The target was a DUF835 domain-containing protein from Candidatus Methanomassiliicoccus intestinalis.

Target sequence: MIITCDRQVYLFEEEKAYNTNHLIRNELKNGRRILYISKMPIGVLKEQFDKDNNLIDLRSLSPRPESNCISPMNVDALMHTIQKFIEDGSDGIIVINGIEIMEKWMSFSKIKSTIEYVKKLALENGYSVIITQNPLVINSHRLLMLEDIADEVISKKSKD

Starting nanobody (VHH), numbered sequentially along the chain: QVQLVETGGGLVQTGGSLRLSCKASGRTSDVFSLGWFRQAPGKERDFVAKIHLIKGSTTYADSVKGRFTISRDNASNMVYLLMNNLKPEDTAVYYCAAWTYEPGGRGRLSYKIYWGQGTQVTVSS

Structure prediction before any mutation:
Amino acid sequence: MIITCDRQVYLFEEEKAYNTNHLIRNELKNGRRILYISKMPIGVLKEQFDKDNNLIDLRSLSPRPESNCISPMNVDALMHTIQKFIEDGSDGIIVINGIEIMEKWMSFSKIKSTIEYVKKLALENGYSVIITQNPLVINSHRLLMLEDIADEVISKKSKD
Amino acid sequence: QVQLVETGGGLVQTGGSLRLSCKASGRTSDVFSLGWFRQAPGKERDFVAKIHLIKGSTTYADSVKGRFTISRDNASNMVYLLMNNLKPEDTAVYYCAAWTYEPGGRGRLSYKIYWGQGTQVTVSS
Repeated sequence: MIITCDRQVYLFEEEKAYNTNHLIRNELKNGRRILYISKMPIGVLKEQFDKDNNLIDLRSLSPRPESNCISPMNVDALMHTIQKFIEDGSDGIIVINGIEIMEKWMSFSKIKSTIEYVKKLALENGYSVIITQNPLVINSHRLLMLEDIADEVISKKSKD
Repeated sequence: QVQLVETGGGLVQTGGSLRLSCKASGRTSDVFSLGWFRQAPGKERDFVAKIHLIKGSTTYADSVKGRFTISRDNASNMVYLLMNNLKPEDTAVYYCAAWTYEPGGRGRLSYKIYWGQGTQVTVSS
């Protein structure tokens, strides 16, 4: 699958972030800056991404009080992290995995408005956004709302 | 399209310094960043550094941060890579690169990277 990573919001519907991570590895090889925010532990993320550490900033959505963790209940910390990434450069890609875990602490309406603001902020500043979402762990209404935010939805289809 | 010509490669001892130069010419209006990649024998091409032509921000690979400095002279349309404290691991062919906006699929704006011919840097122990 060849995907052009333009100034857009992409929703990757995938059980694991394999297609997203493949695209991100290619972008890293091309010198693109990445902010990768994920429900996965930092150690797992570091094993998937190579020696170009300062091109990729890995953050875990976790309640642990560590510098590379963002609490899933703290929208302000999430937004500050994204704003600083945008301010520190001129272009790049923001990856978000694990939106569903935030529902333990806030309404999906709040999550939706947060993602809409991320979209506005990123696209106005020349950044792309990738949301990678397992469609099997989010109800269909929530998934449809994410699809409405996205400019392009990439789903695994039979025989594609 | 954009044409890139590198100079300044050569043989240098460990701990030494070298400055690479790259002149960009031809169609440069859609180029938004200039920079450097390198390729050691039998290895994939690796990103080294880039500078954004409008915002001036610089980006470096971890392996060279603090030792290499990228800069640009707008008047001469040149980009430079000052390489200090060189190590044998820095031995490679160094390519000047131009990140250039081009139409993507479905009419979307995308980018392509154009390359120079490369210049050899060899760091002896």

All structures and binding changes described here were predicted computationally, not measured.

## Variant 1

The Tyr101His + Ile113Thr variant was predicted to bind worse than the starting design, which remained the template, the best design so far. In the binder's CDR3, Tyr101 had made no stable target contact, while Ile113 had rested against target Asn30. The variant could not be placed reliably on the target. A smaller, more polar threonine may have covered Asn30 less well, but the two substitutions were not separated.

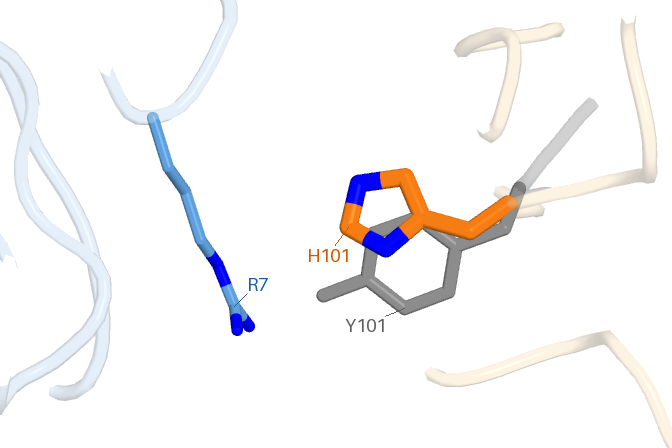
Tyr101His near target Arg7, overlaid on the template's pose, with the old side chain gray, the new one orange and target residues blue. In every panel, a dashed line is a polar contact in that particular model; the text follows the consensus of the predictions, so the two can differ.

## Variant 2

Following Tyr101Trp + Leu109Val, predicted binding was enhanced, and this variant became the template. Neither aromatic residue at binder position 101 held a steady contact. Leu109, also in CDR3, had grazed target Asp6, and the shorter valine lost even that. The contacts did not explain the gain.

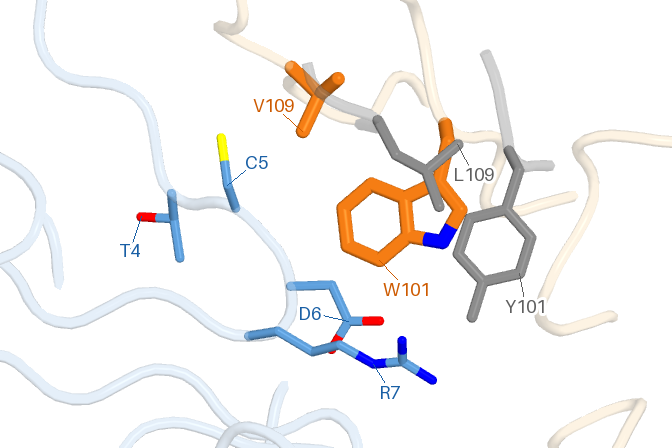
Leu109Val and Tyr101Trp with target Thr4, Cys5, Asp6 and Arg7.

## Variant 3

The binder bearing Lys55Phe + Gly107Asp + Tyr111Leu + Ile113Val was predicted to hold the target far worse than the template. In CDR2, Lys55 had lain against target Ser90. In CDR3, Gly107 had been free, Ile113 had covered target Asn30, and Tyr111 had hydrogen-bonded to target Glu27 and Asn30 while packing against Glu27 and Arg32. No dependable pose emerged. Leucine cannot form those side-chain hydrogen bonds, one plausible cause among several.

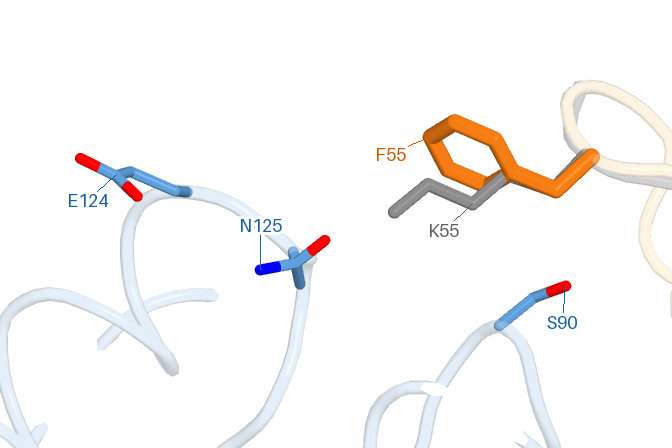
Lys55Phe overlaid on the template's pose, with target Ser90, Glu124 and Asn125.

## Variant 4

With Ser110Pro as its only substitution, the binder was expected to fall far short of the template. Ser110 in CDR3 had only brushed target Thr4, yet the variant had no convincing placement. Proline restricts the backbone and removes its amide hydrogen, so it may have disfavored the shape this version of the loop needed.

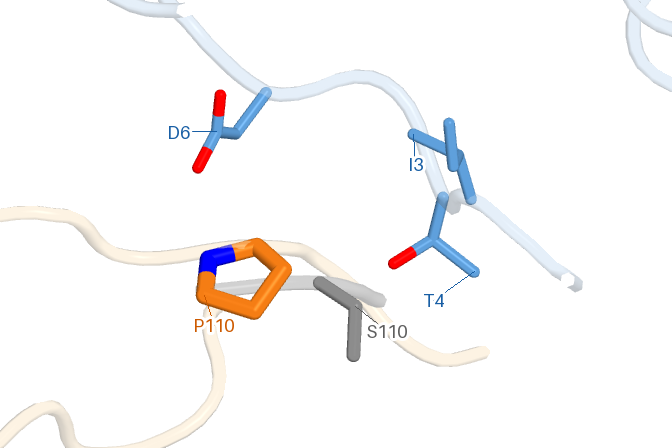
Ser110Pro with target Ile3, Thr4 and Asp6.

## Variant 5

Relative to the template, His52Lys + Lys55Gln was predicted to bind far worse. Both original CDR2 residues had packed against Ser90 in a target loop. Exchanging a ring for a flexible cation while shortening and neutralizing its neighbor may have spoiled that fit, though the variant's pose was too uncertain to tell.

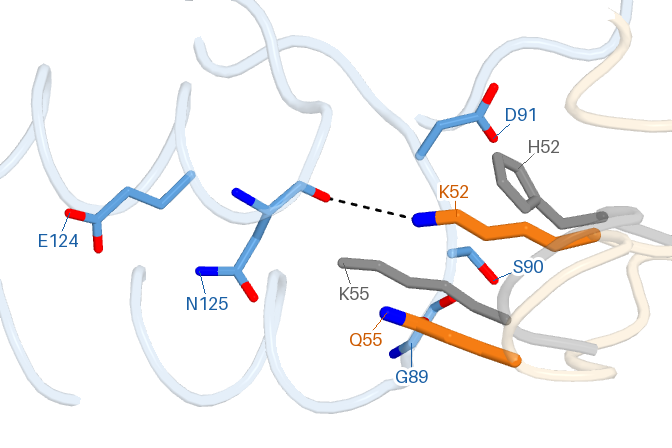
His52Lys and Lys55Gln with target Gly89, Ser90, Asp91, Glu124 and Asn125.

## Variant 6

The Trp99Tyr variant bound far better in the predictions and became the template. At the base of CDR3, both residues hydrogen-bonded to the backbone of target Asn30; elsewhere, binder Asp62 lost its packing against target Asn53. The gain belonged to this one substitution, but the contacts did not account for it. Perhaps the smaller ring delivered its hydrogen bond with less crowding.

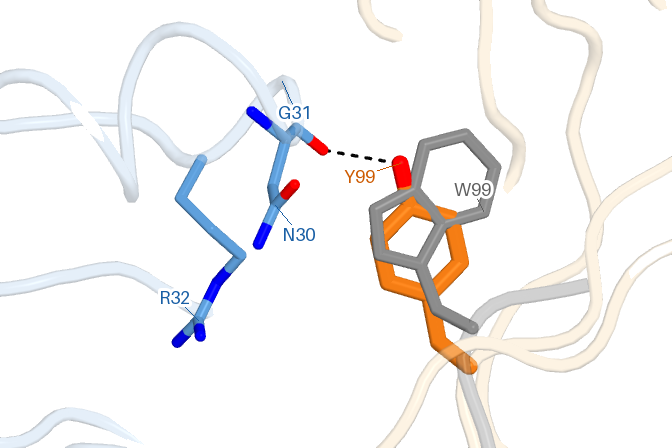
Trp99Tyr with target Asn30, Gly31 and Arg32.

## Variant 7

Following Lys55Arg + Ser57Glu + Thr59Asn + Tyr99Thr, computed binding was greatly reduced. In CDR2, Lys55 had packed against target Ser90 and bonded to the Asn125 backbone, whereas arginine only skimmed them. Binder Glu57 kept serine's hydrogen bond to target Ser90, added one to its backbone and met Gly89; position 59 stayed peripheral.

Binder Thr99 no longer reached target Asn30. The pose shifted, bringing binder Phe32 against target Asp91 and pairing the backbones of binder Val109 and target Arg7, but binder Tyr111 lost its bonds to target Glu27 and Asn30. The losses around Asn30 may have outweighed the new contacts.

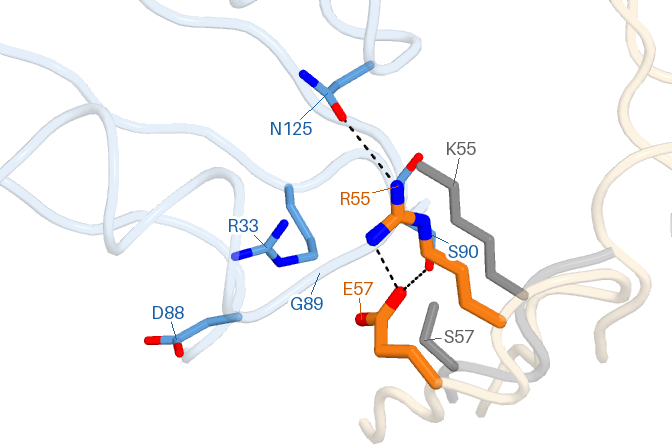
Lys55Arg and Ser57Glu with target Arg33, Asp88, Gly89, Ser90 and Asn125.

## Variant 8

The binder bearing Phe32Asn + Arg108Lys was modelled as binding worse than the template. In CDR1, asparagine gave up a faint contact with target Asp91. In CDR3, lysine grazed target Glu152, as arginine had, and also Gln8. New hydrogen bonds joined binder Lys50 to target Gly31 and binder Tyr111 to target Asp6. However, Tyr111 left target Glu27 and binder Lys55 lost its bond to target Asn125, possibly a poor exchange.

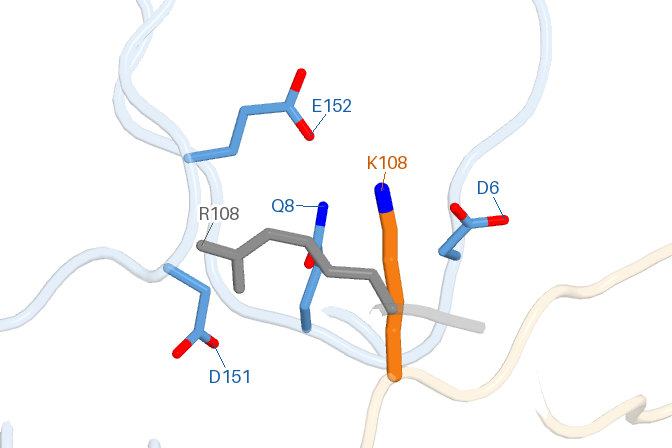
Arg108Lys with target Asp6, Gln8, Asp151 and Glu152.

## Variant 9

With Ser110Pro + Lys112Thr included, the binder was expected to underperform the template. Binder Ser110 had been packing against target Thr4; in the shifted pose, proline made only glancing contact with target Arg7 and Tyr10. Binder position 112 had no stable partner before or after. Proline may have constrained CDR3 without gaining enough packing in return.

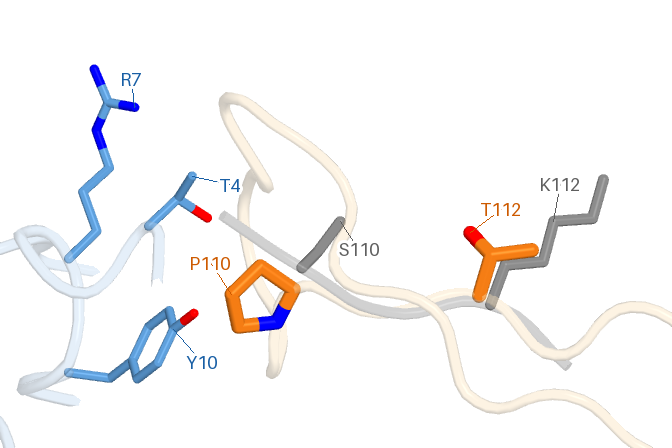
Ser110Pro and Lys112Thr with target Thr4, Arg7 and Tyr10.

## Variant 10

Relative to the template, Lys50Val + Arg106Val + Tyr111Asn + Ile113Thr had far weaker predicted binding. Lys50 in CDR2 had formed a salt bridge with target Asp91, which valine cannot do. In CDR3, Arg106 had merely skimmed target Glu152, but Tyr111 had engaged target Glu27, Asn30 and Arg32, with Ile113 also against Asn30. No reliable pose was found, plausibly because two parts of the interface were disturbed at once.

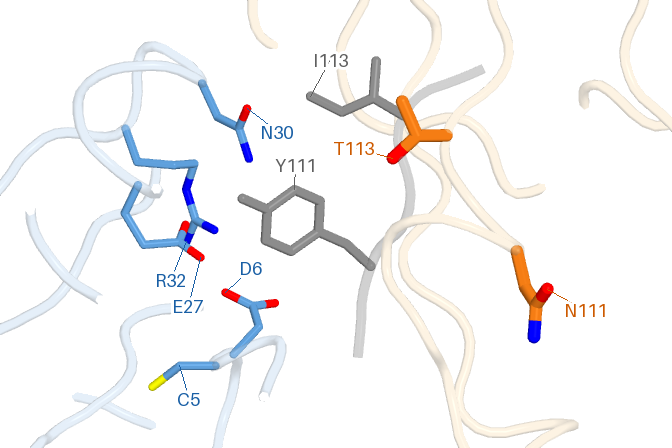
Tyr111Asn and Ile113Thr overlaid on the template's pose, with target Cys5, Asp6, Glu27, Asn30 and Arg32.

## Variant 11

The Ser57Thr + Tyr99Trp variant was predicted to bind far worse than the template. Binder Thr57 preserved the hydrogen bond to target Ser90 and added packing against Gly89. Binder Trp99 still bonded to the target Asn30 backbone, while binder Trp101 lost its packing against target Asp6. These modest changes explained little, but variant 6 made the return to tryptophan the likelier cause.

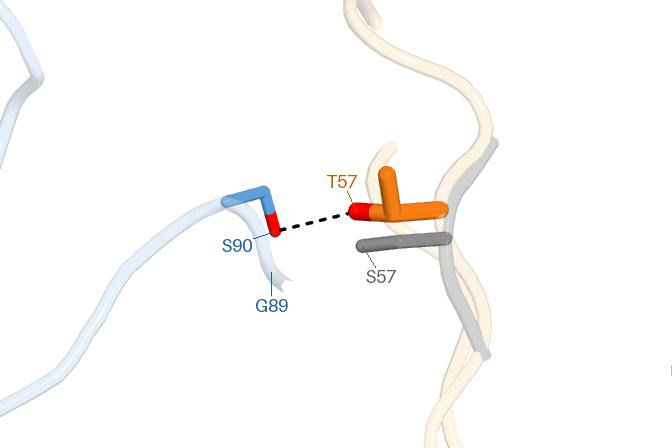
Ser57Thr with target Gly89 and Ser90.

## Variant 12

Following Arg108Phe + Val109Trp, predicted binding was essentially unaltered, and the template was kept. The original CDR3 residues had hardly touched the target. In a shifted pose, both aromatics met target Tyr10 and Leu23; the phenylalanine also reached Glu27, Ile93, Ser128 and Ile130, and the tryptophan Phe12 and Ile154. Binder Ser57, Tyr99 and Trp101 gained packing too.

This largely hydrophobic surface suited aromatic rings, but two losses may have cancelled the benefit: the salt bridge from framework Glu44 to target Lys29, and the packing of binder Tyr111 against target Arg32.

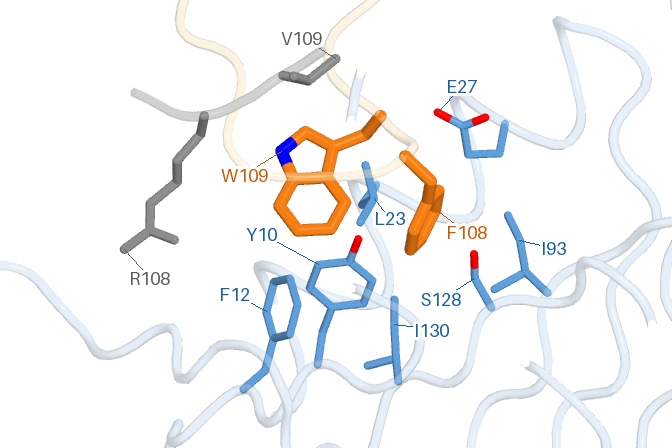
Arg108Phe and Val109Trp, with the template overlaid on the new pose, among target Tyr10, Phe12, Leu23, Glu27 and Ile93.

## Variant 13

The binder bearing Ile54Thr + Arg106Pro + Val109Leu + Ser110Pro was predicted to bind better than the template and replaced it. Binder position 54 stayed off the target, and 106 still only brushed target Glu152. The pose shifted: where binder Val109 had grazed target Gln8, leucine settled against Tyr10, Glu27 and Ile93. Binder Pro110 exchanged serine's contact with target Thr4 for Cys5 and Tyr10. Binder Tyr99 gained packing against target Arg32, while Trp101 lost its packing against target Asp6.

Pro110 had fared poorly in variants 4 and 9, so its effect appeared to depend on context. The longer Leu109, or stiffening by Pro106, may have helped the loop reach the hydrophobic patch.

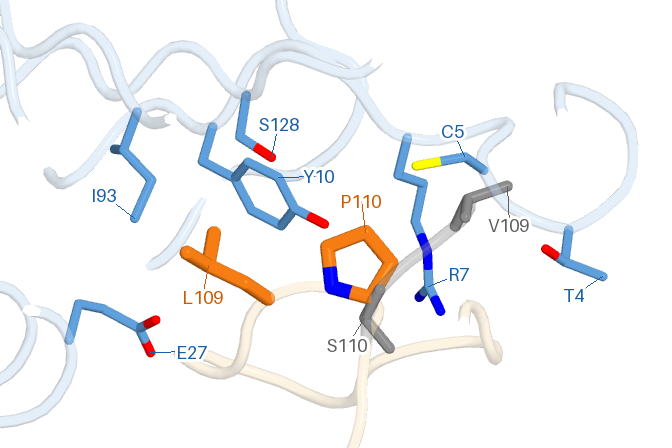
Val109Leu and Ser110Pro, with the earlier binder overlaid on the new pose, among target Thr4, Cys5, Tyr10, Glu27 and Ile93.

## Variant 14

With Lys55Leu + Glu102Lys included, the binder was expected to trail the template by a wide margin. Binder Leu55 packed against target Ser90 as lysine had, and CDR3 position 102 had no lasting contact in either form. Contacts therefore offered no explanation. Removing one charge and reversing another might have altered longer-range electrostatics or loop shape.

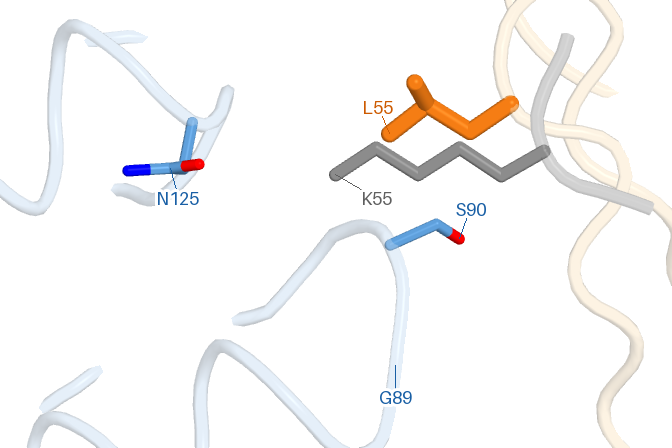
Lys55Leu with target Gly89, Ser90 and Asn125.

## Variant 15

Relative to the template, Tyr99Phe + Pro106Met was computed to bind worse. Binder Tyr99 had bonded to the target Asn30 backbone and leaned on Arg32; phenylalanine, lacking the hydroxyl, only brushed Asn30. Binder Met106 turned proline's faint contact with target Glu152 into a backbone hydrogen bond. The missing hydroxyl seemed the likelier cause, though it was not tested alone.

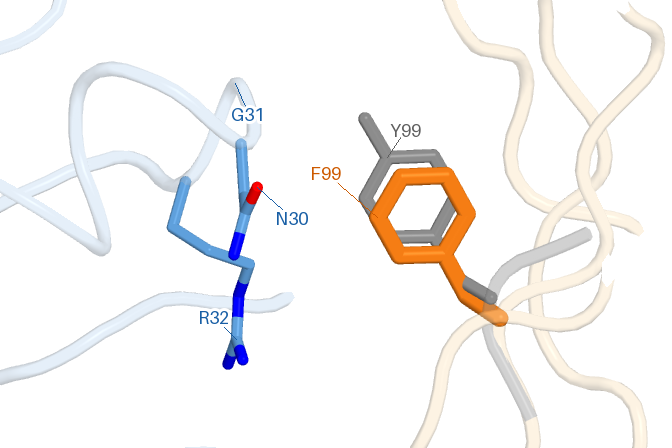
Tyr99Phe with target Asn30, Gly31 and Arg32.

## Variant 16

The Ser57Val variant was predicted to bind about as well as the template and was not carried forward. Valine replaced serine's hydrogen bond to target Ser90 with packing against Gly89 and Ser90, and binder Lys55 gained a bond to the Ser90 backbone. This CDR2 hydroxyl thus appeared dispensable when other contacts compensated.

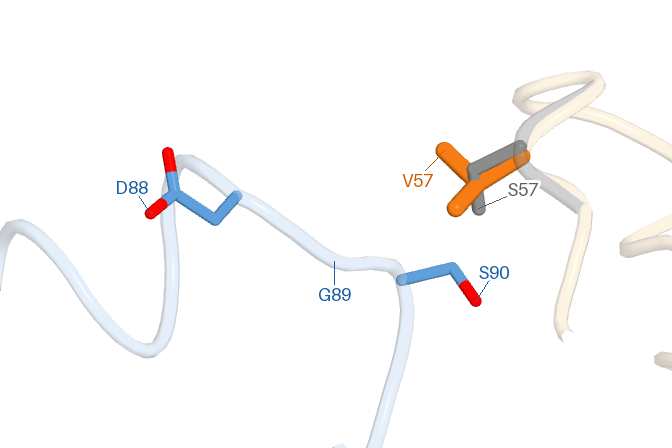
Ser57Val with target Asp88, Gly89 and Ser90.

## Variant 17

Following Arg108Thr, modelled binding was about the same, and the template stood. Both residues only grazed target Tyr10, while neighboring binder Gly107 gained a backbone hydrogen bond to target Glu152. In this pose, the long, charged side chain seemed to contribute little.

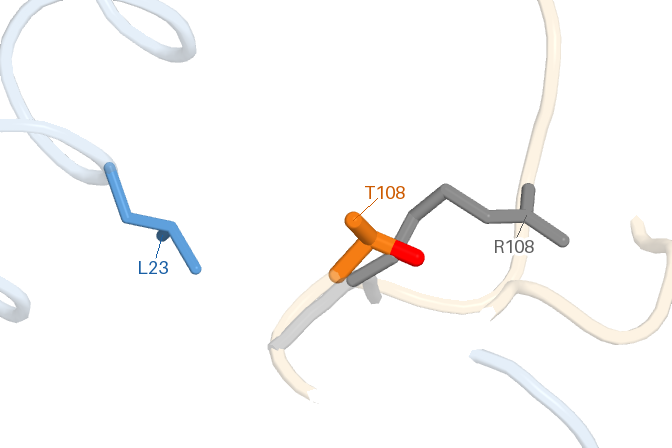
Arg108Thr with target Leu23.

## Variant 18

The binder bearing Phe32Leu + Gly104Tyr + Gly105Ala + Gly107Asp was predicted to bind far worse than the template. Phe32 in CDR1 had rested against target Asp91. In CDR3, Gly104 had been free, Gly105 had skimmed target Glu152, and Gly107 had passed close to target Phe12, Leu23, Glu152 and Ile154. The variant had no trustworthy pose. Replacing the glycines may have prevented the loop's turn, and aspartate could have been repelled by target Glu152.

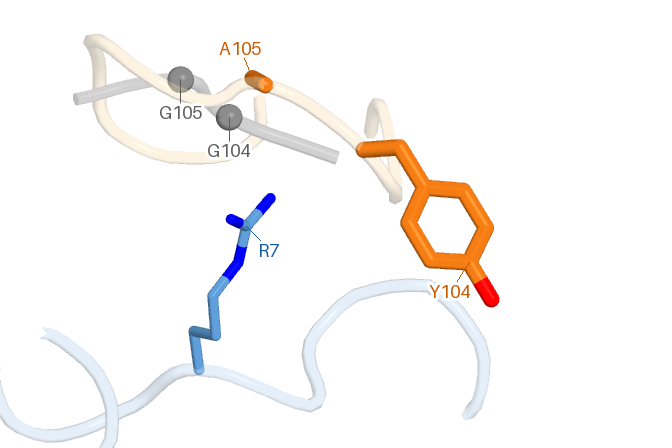
Gly104Tyr and Gly105Ala overlaid on the template's pose, with target Arg7.

## What the predictions favored

Variant 13 was the best design, with far better predicted binding than the start and a confidently modelled interface. It carried Ile54Thr + Trp99Tyr + Tyr101Trp + Arg106Pro + Ser110Pro, position 109 having returned to leucine.

Final sequence: QVQLVETGGGLVQTGGSLRLSCKASGRTSDVFSLGWFRQAPGKERDFVAKIHLTKGSTTYADSVKGRFTISRDNASNMVYLLMNNLKPEDTAVYYCAAYTWEPGGPGRLPYKIYWGQGTQVTVSS

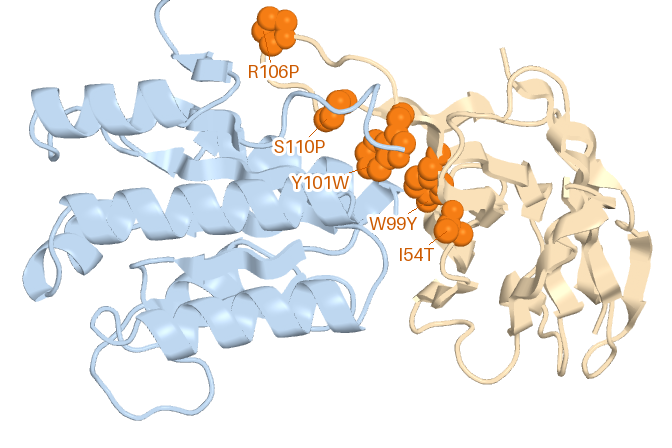
The final complex, with the target pale blue, the binder pale orange and side chains that differ from the start as orange spheres.

Around target Glu27, Asn30 and Arg32, the predictions favored binder tyrosines at 99 and 111, each combining ring packing with hydrogen bonding, supported by Ile113. Evidence was clearest for Tyr99. On the patch around target Tyr10 and Ile93, they favored the loop carrying nonpolar Leu109 and Pro110 together with Pro106; large aromatics at 108 and 109 brought no net gain.

At target Ser90 and Asp91, the favored binder kept Lys50 for a salt bridge and Phe32, His52 and Lys55 for packing. Binder position 57 accepted serine or valine, and the peripheral 108 arginine or threonine. Framework Phe37, Glu44, Phe47, Tyr60 and Asp62 engaged target Lys29 to Gly31, Asn54 and Leu55, but were never varied.

The predictions argued against replacing binder Tyr99 or introducing Pro110 without its accompanying substitutions. Every variant that replaced binder Phe32, Lys55, Gly107, Tyr111 or Ile113 also lost predicted binding, although none of those positions was changed alone.